An isoleucine offers a rare patch of hydrocarbon amid the arginines and glutamates on a helical face of the target, an OmpH family outer membrane protein from Rhodobacterales. A minibinder of 70 residues was designed against this face. All structures and outcomes here were predicted by computer, and none was measured.

Target sequence: MRAFVRGVFIAATLSMTLPVAASAQDAATLRSPVLVVEPERLYRDSAFGQRISQDIAEQSAELARENRRIEAELEAEEKDLTEQRRTLEPAAFRELADAFDEKVRELRREQENKARAIIRQRETGLQEFLTAAAPVLEQMMQEAGAVVVLERQTVFLSLSAIDITEAALERINQEIGDGSAAPEE

Starting binder sequence: SNDELMEKLIDAWREFNNKFYPKVRYPYYDLAADDDEGNEEKRKLAEAAWKLFRKLHQLYLDFKEWFLRQ

Predicted complex (target, then binder):
Amino acid sequence: MRAFVRGVFIAATLSMTLPVAASAQDAATLRSPVLVVEPERLYRDSAFGQRISQDIAEQSAELARENRRIEAELEAEEKDLTEQRRTLEPAAFRELADAFDEKVRELRREQENKARAIIRQRETGLQEFLTAAAPVLEQMMQEAGAVVVLERQTVFLSLSAIDITEAALERINQEIGDGSAAPEE
Amino acid sequence: SNDELMEKLIDAWREFNNKFYPKVRYPYYDLAADDDEGNEEKRKLAEAAWKLFRKLHQLYLDFKEWFLRQ
Repeated sequence: MRAFVRGVFIAATLSMTLPVAASAQDAATLRSPVLVVEPERLYRDSAFGQRISQDIAEQSAELARENRRIEAELEAEEKDLTEQRRTLEPAAFRELADAFDEKVRELRREQENKARAIIRQRETGLQEFLTAAAPVLEQMMQEAGAVVVLERQTVFLSLSAIDITEAALERINQEIGDGSAAPEE
Repeated sequence: SNDELMEKLIDAWREFNNKFYPKVRYPYYDLAADDDEGNEEKRKLAEAAWKLFRKLHQLYLDFKEWFLRQ
């Protein structure tokens, strides 16, 4: 959707220097009972969120490579077993086939459990970020005299002066970094 | 959520695979060594079933990989 039409309301009273100066100065001296933030941007663009995303991407790529290696090995063993079918007694072959089928089941189960672990890591990482960032946001609320921070997507209109997304992102990065150091809590 | 649905899909695939892999694989094993001319149609069906099962498994793996990258 187009946000350009907001310009008529703002452009009538503002210059290029007013929006920039107001934003920077409002972040330093802002007083408001209500603040607005883009929470998906805080997670996505923070050093903390980027580290989590990188860790998950690396683990997902490693799991994919391991899956391909295991499946190639199982395919080679399957072909060898199929060739042995011609030369073994039926009972001896059945024992080998049963052992191979159990190996297949166990290896595939292990890989599926690793996929679940990555899924849980994605959820845990988001929760860790929210937990680590909450004190920073609470401090910013106290400094502004705010009693609430609203998600921007739930707000029909807001002045840019009460949107703390940029200031919060910078401060979260400054205070908690990528979260790999000693936890704040 | 999509994560919960994916975990359920992993469970469902595991159960399906455990029940049907031997049933598709053993006819393929047995008929691969069988040169009886009366069994050629069975050999072709067993090969087709095994190839389809492997294709289904590959699609599952590809979908799971795609999902984890989201």

That isoleucine, the target's Ile119, lay against both binder helices, meeting Met6 of the first and Leu68 of the second.

## Trial 1: p.Tyr21Phe

Predicted affinity decreased sharply with p.Tyr21Phe. The binder's Tyr21, in the first helix, had rested against the target's Asp101, and the variant could not be placed reliably on the target. Phenylalanine lacks only the hydroxyl, so that group may have mattered in these polar surroundings.

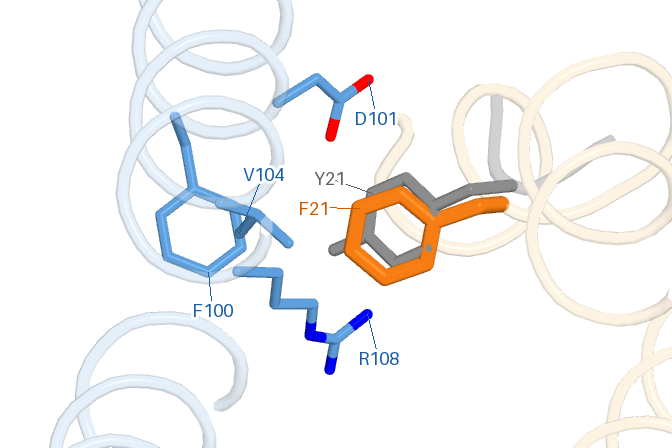
The p.Tyr21Phe variant is laid onto the earlier pose near the target's Asp101 and Val104, with the old side chain gray, the new one orange and target residues blue. In every panel, a dashed line is a polar contact in that particular model; some don't hold up in repeat predictions, and the text doesn't count them.

## Trial 2: p.Tyr21Arg

The p.Tyr21Arg variant ranked far lower than the starting design. Arginine could in principle pair with the target's Asp101, but no dependable pose emerged, leaving no contacts to explain the loss.

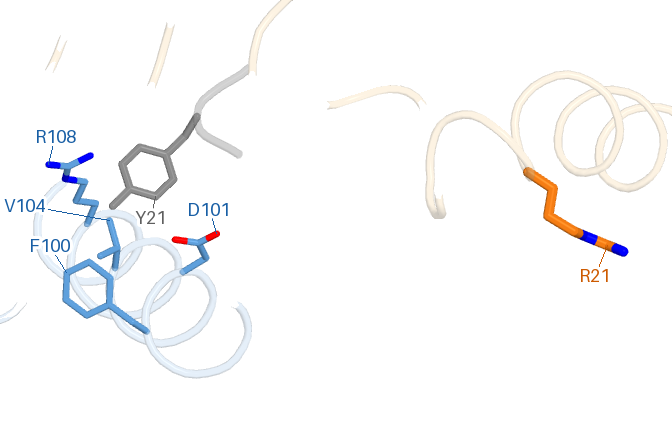
The p.Tyr21Arg variant is laid onto the earlier pose near the target's Asp101 and Arg108.

## Trial 3: p.Ala32Gln

Predicted affinity was essentially unchanged by p.Ala32Gln. Both side chains, late in the first helix, merely grazed the target's Thr82, so the longer amide apparently found little to engage.

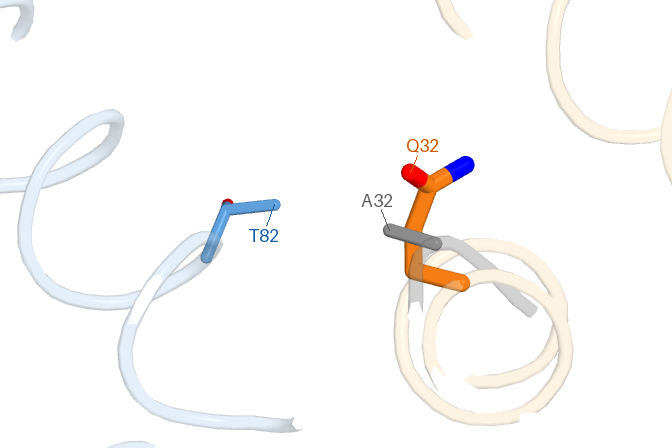
The p.Ala32Gln mutation is shown beside the target's Thr82.

## Trial 4: p.Glu7Asp

With p.Glu7Asp, the design ranked lower. The binder's Glu7 had leaned on the target's Ile119, whereas aspartate, one methylene shorter, formed a salt bridge with Arg116 instead. The binder's Trp50 also left the target's Glu78. The new ion pair probably did not repay the lost packing.

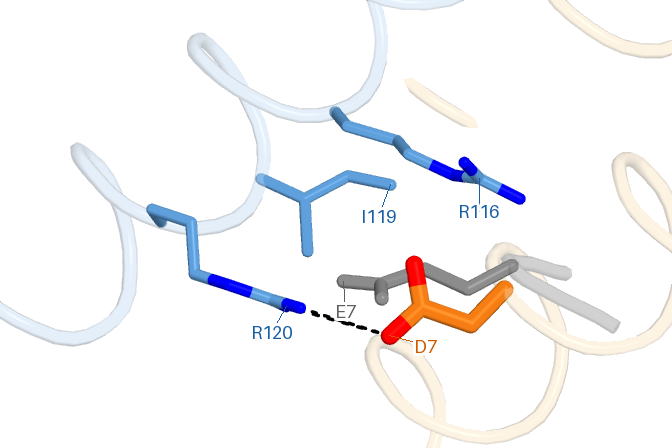
The p.Glu7Asp mutation is shown with the target's Arg116, Ile119 and Arg120.

## Trial 5: p.Arg14Glu

Predicted affinity increased with p.Arg14Glu, which became the running best. The binder's Arg14, in the first helix, had paired with the target's Glu112 but sat close to the like charge of Arg116. Glutamate bridged to Arg116 and still lay against Glu112, which now also met the binder's Tyr60 and formed a salt bridge with its Lys64. The reversal seems to have turned repulsion into attraction while freeing Glu112 for other partners.

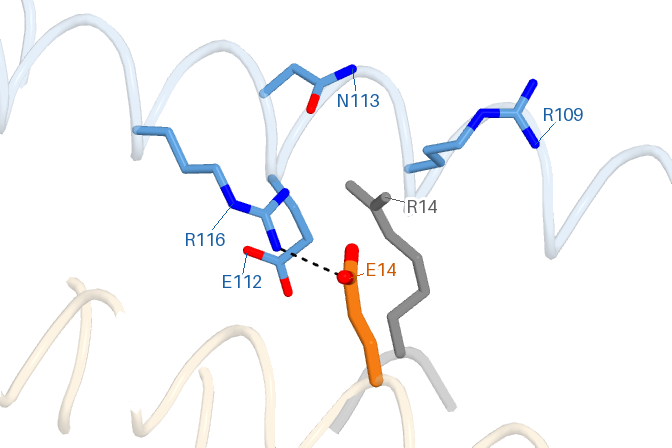
The p.Arg14Glu mutation is shown among the target's Arg109, Glu112 and Arg116.

## Trial 6: p.Tyr26Arg

Adding p.Tyr26Arg ranked the design higher, and the mutation was carried forward. In the running best, the binder's Tyr26 had only brushed the target's Arg94, Asp98 and Asp101. Arginine lay against Arg94 despite their shared charge, which hardly explains a gain. Attraction to the nearby aspartates may have contributed.

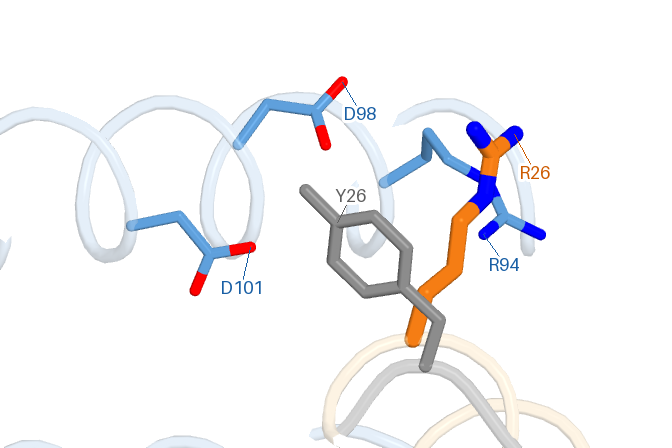
The p.Tyr26Arg mutation is shown with the target's Arg94, Asp98 and Asp101.

## Trial 7: p.Leu68Ile

The p.Leu68Ile mutation decreased predicted affinity. Near the end of the second helix, leucine had nestled against the target's Ile118 and Ile119, its backbone hydrogen-bonded to Ser60 and Arg122. Isoleucine kept Ile119 and Arg122 and touched Ala115, but lost Ile118 and Ser60. Although the binder's Trp50 regained the target's Glu78, a side chain branching closer to the backbone seems to have fitted this patch less well.

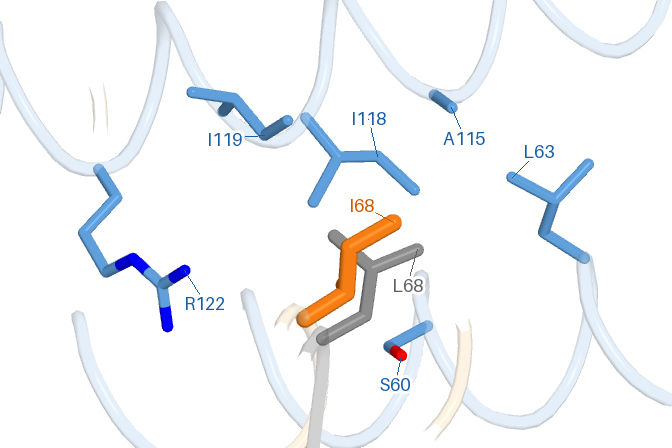
The p.Leu68Ile mutation is shown with the target's Ser60, Ile118, Ile119 and Arg122.

## Trial 8: p.Tyr21Arg

Tried on the newer running best, p.Tyr21Arg ranked about level and was not kept. Tyrosine had hydrogen-bonded to the target's Asp101 and lain against Val104. Arginine kept Val104 and formed salt bridges with Glu78 and Asp101, perhaps offset by its approach to Arg108. The contrast with trial 2 suggests that the mutations at binder positions 14 and 26 had made the pose more tolerant.

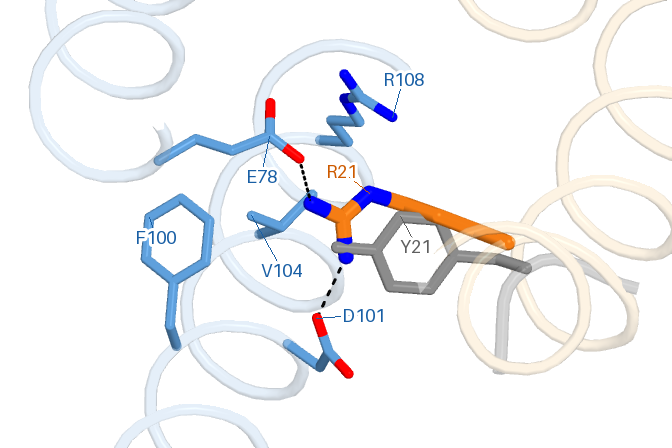
The p.Tyr21Arg mutation is shown with the target's Glu78, Asp101, Val104 and Arg108.

## Trial 9: p.Ala32Val

Predicted affinity held steady after p.Ala32Val. Valine reached the target's Thr82, where alanine had no consistent partner. Elsewhere, the binder's Arg26 gained a salt bridge to the target's Asp101 while its Asp30 lost one to Arg94, and these shifts may have cancelled.

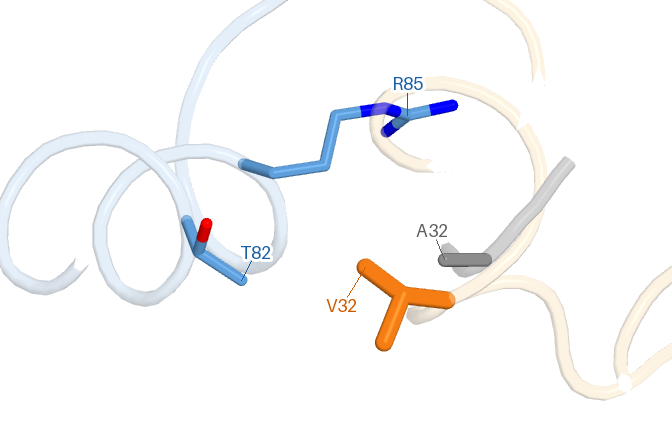
The p.Ala32Val mutation is shown beside the target's Thr82 and Arg85.

## Trial 10: p.Leu61Glu

The p.Leu61Glu variant ranked alongside the running best. In the second helix, leucine had rested on the target's Glu71. Glutamate hydrogen-bonded to Asn67 but brought negative charge near Glu71 and Glu112, so attraction and repulsion plausibly balanced.

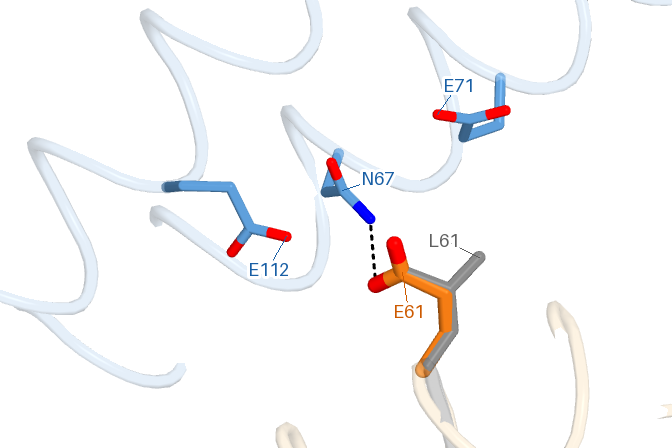
The p.Leu61Glu mutation is shown with the target's Asn67, Glu71 and Glu112.

## Trial 11: p.Arg26Asp

A decrease in predicted affinity followed p.Arg26Asp. Aspartate removed the like-charge encounter with the target's Arg94, but scarcely reached that residue, against which arginine had packed. A short acid probably suited this position poorly, since the target's Asp98 and Asp101 were also nearby.

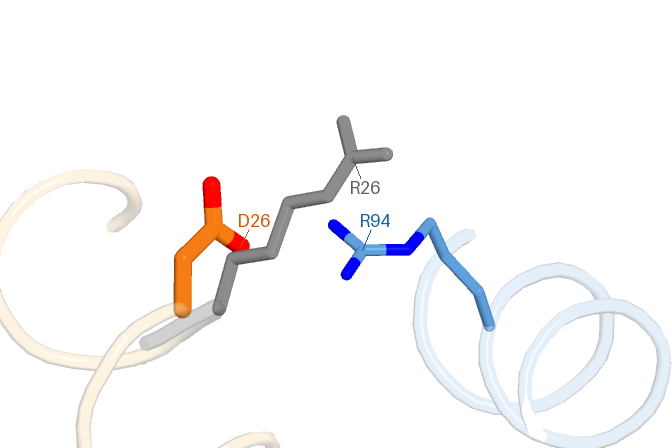
The p.Arg26Asp mutation is shown beside the target's Arg94.

## Trial 12: p.His57Glu

Introducing p.His57Glu ranked the design lower. Histidine, midway along the second helix, had lain against the target's Arg108, and glutamate formed a salt bridge with it. Neither this pair nor added packing elsewhere explains the decline, though the target's nearby Glu71 may have disfavored another acid.

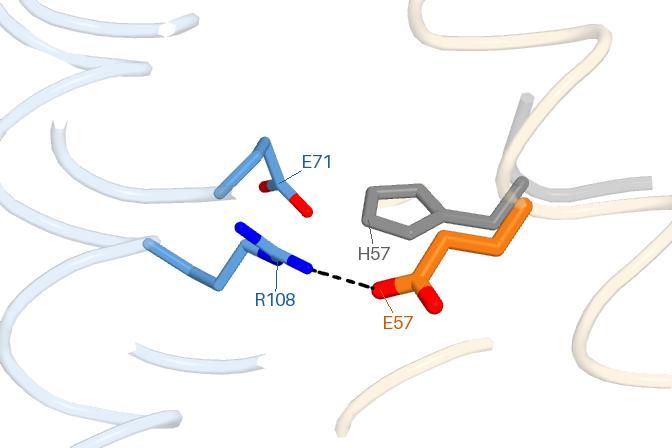
The p.His57Glu mutation is shown with the target's Glu71 and Arg108.

## Trial 13: p.His57Lys

With p.His57Lys, predicted affinity increased, giving a new running best. Where histidine had met the target's Arg108, lysine lay along Glu71 and formed a salt bridge with it. The binder's Tyr21 also moved its hydrogen bond from the target's Asp101 to Glu78, and its Glu14 reached Arg109, while its Asp30 lost the bridge to Arg94. Together with trial 12, this suggests that Glu71 was the more useful partner for position 57.

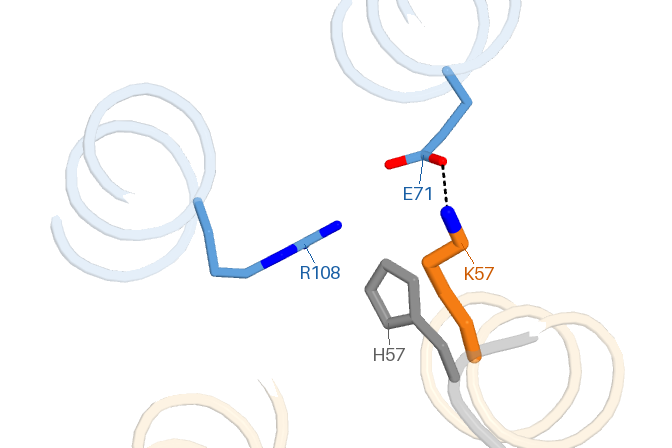
The p.His57Lys mutation is shown with the target's Glu71 and Arg108.

## Trial 14: p.Tyr21Glu

The p.Tyr21Glu variant ranked below the running best. Glutamate bridged to the target's Arg108 but gave up tyrosine's hydrogen bond to Glu78 and its packing on Glu78 and Val104. The binder's Arg25 also traded its hydrogen bonds to the target's Glu78 and Thr82 for contacts with Phe100 and Asp101. Position 21 seems to have needed both bulk and a hydrogen-bond donor, which tyrosine and arginine supply, although arginine was tolerated only in trial 8.

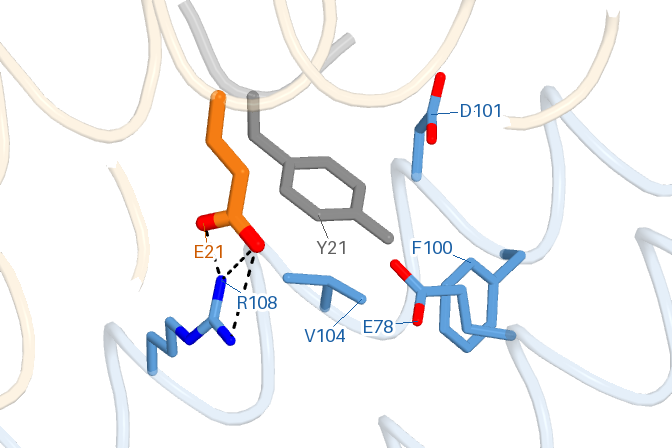
The p.Tyr21Glu mutation is shown with the target's Glu78, Asp101, Val104 and Arg108.

## Trial 15: p.Ala32Gln

On the current running best, p.Ala32Gln made no appreciable difference to predicted affinity and was not retained. Glutamine settled against the target's Thr82, which alanine had only skimmed, and a backbone hydrogen bond formed with Arg86. Contacts at this edge of the interface apparently added little.

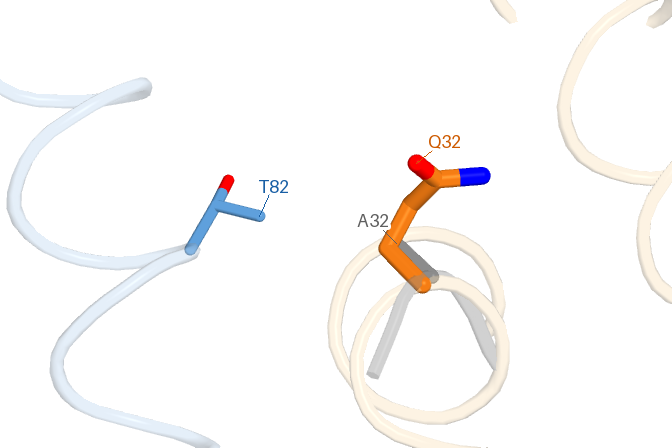
The p.Ala32Gln mutation is shown next to the target's Thr82.

## What the target wants

The best design overall carried p.Arg14Glu + p.Tyr26Arg + p.His57Lys. It ranked far higher than the start, and its interface was predicted with confidence.

Final binder sequence: SNDELMEKLIDAWEEFNNKFYPKVRRPYYDLAADDDEGNEEKRKLAEAAWKLFRKLKQLYLDFKEWFLRQ

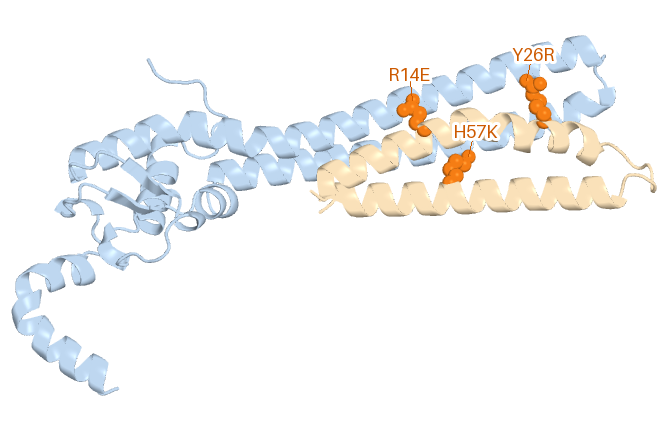
The final complex is shown with the target pale blue, the binder pale orange and the side chains that differ from the start as orange spheres.

The predictions favored matching charge locally along the binder. Position 14 did better with an acid facing the target's Arg116, leaving Glu112 to the binder's Tyr60 and Lys64. Lysine at 57 suited the target's Glu71, and arginine at 26 bridged to Asp98 and Asp101 in the final model. The binder's Asp11, Asp30 and Glu65 paired with the target's Arg116, Arg85 and Arg68, respectively, though these pairs were never tested.

The predictions also favored preserving close packing. Leucine at binder position 68 and glutamate at 7 covered the target's Ile119 better than their replacements appeared to, and tyrosine at 21, a bulky hydrogen-bond donor against the target's Glu78 and Val104, was the most dependable choice there. Positions 32 and 61 tolerated the changes tried.

The models argued against phenylalanine at 21, aspartate at 7, isoleucine at 68 and acids at 21, 26 or 57. A new salt bridge was not enough by itself, since several lower-ranked variants made one while giving up a packing contact.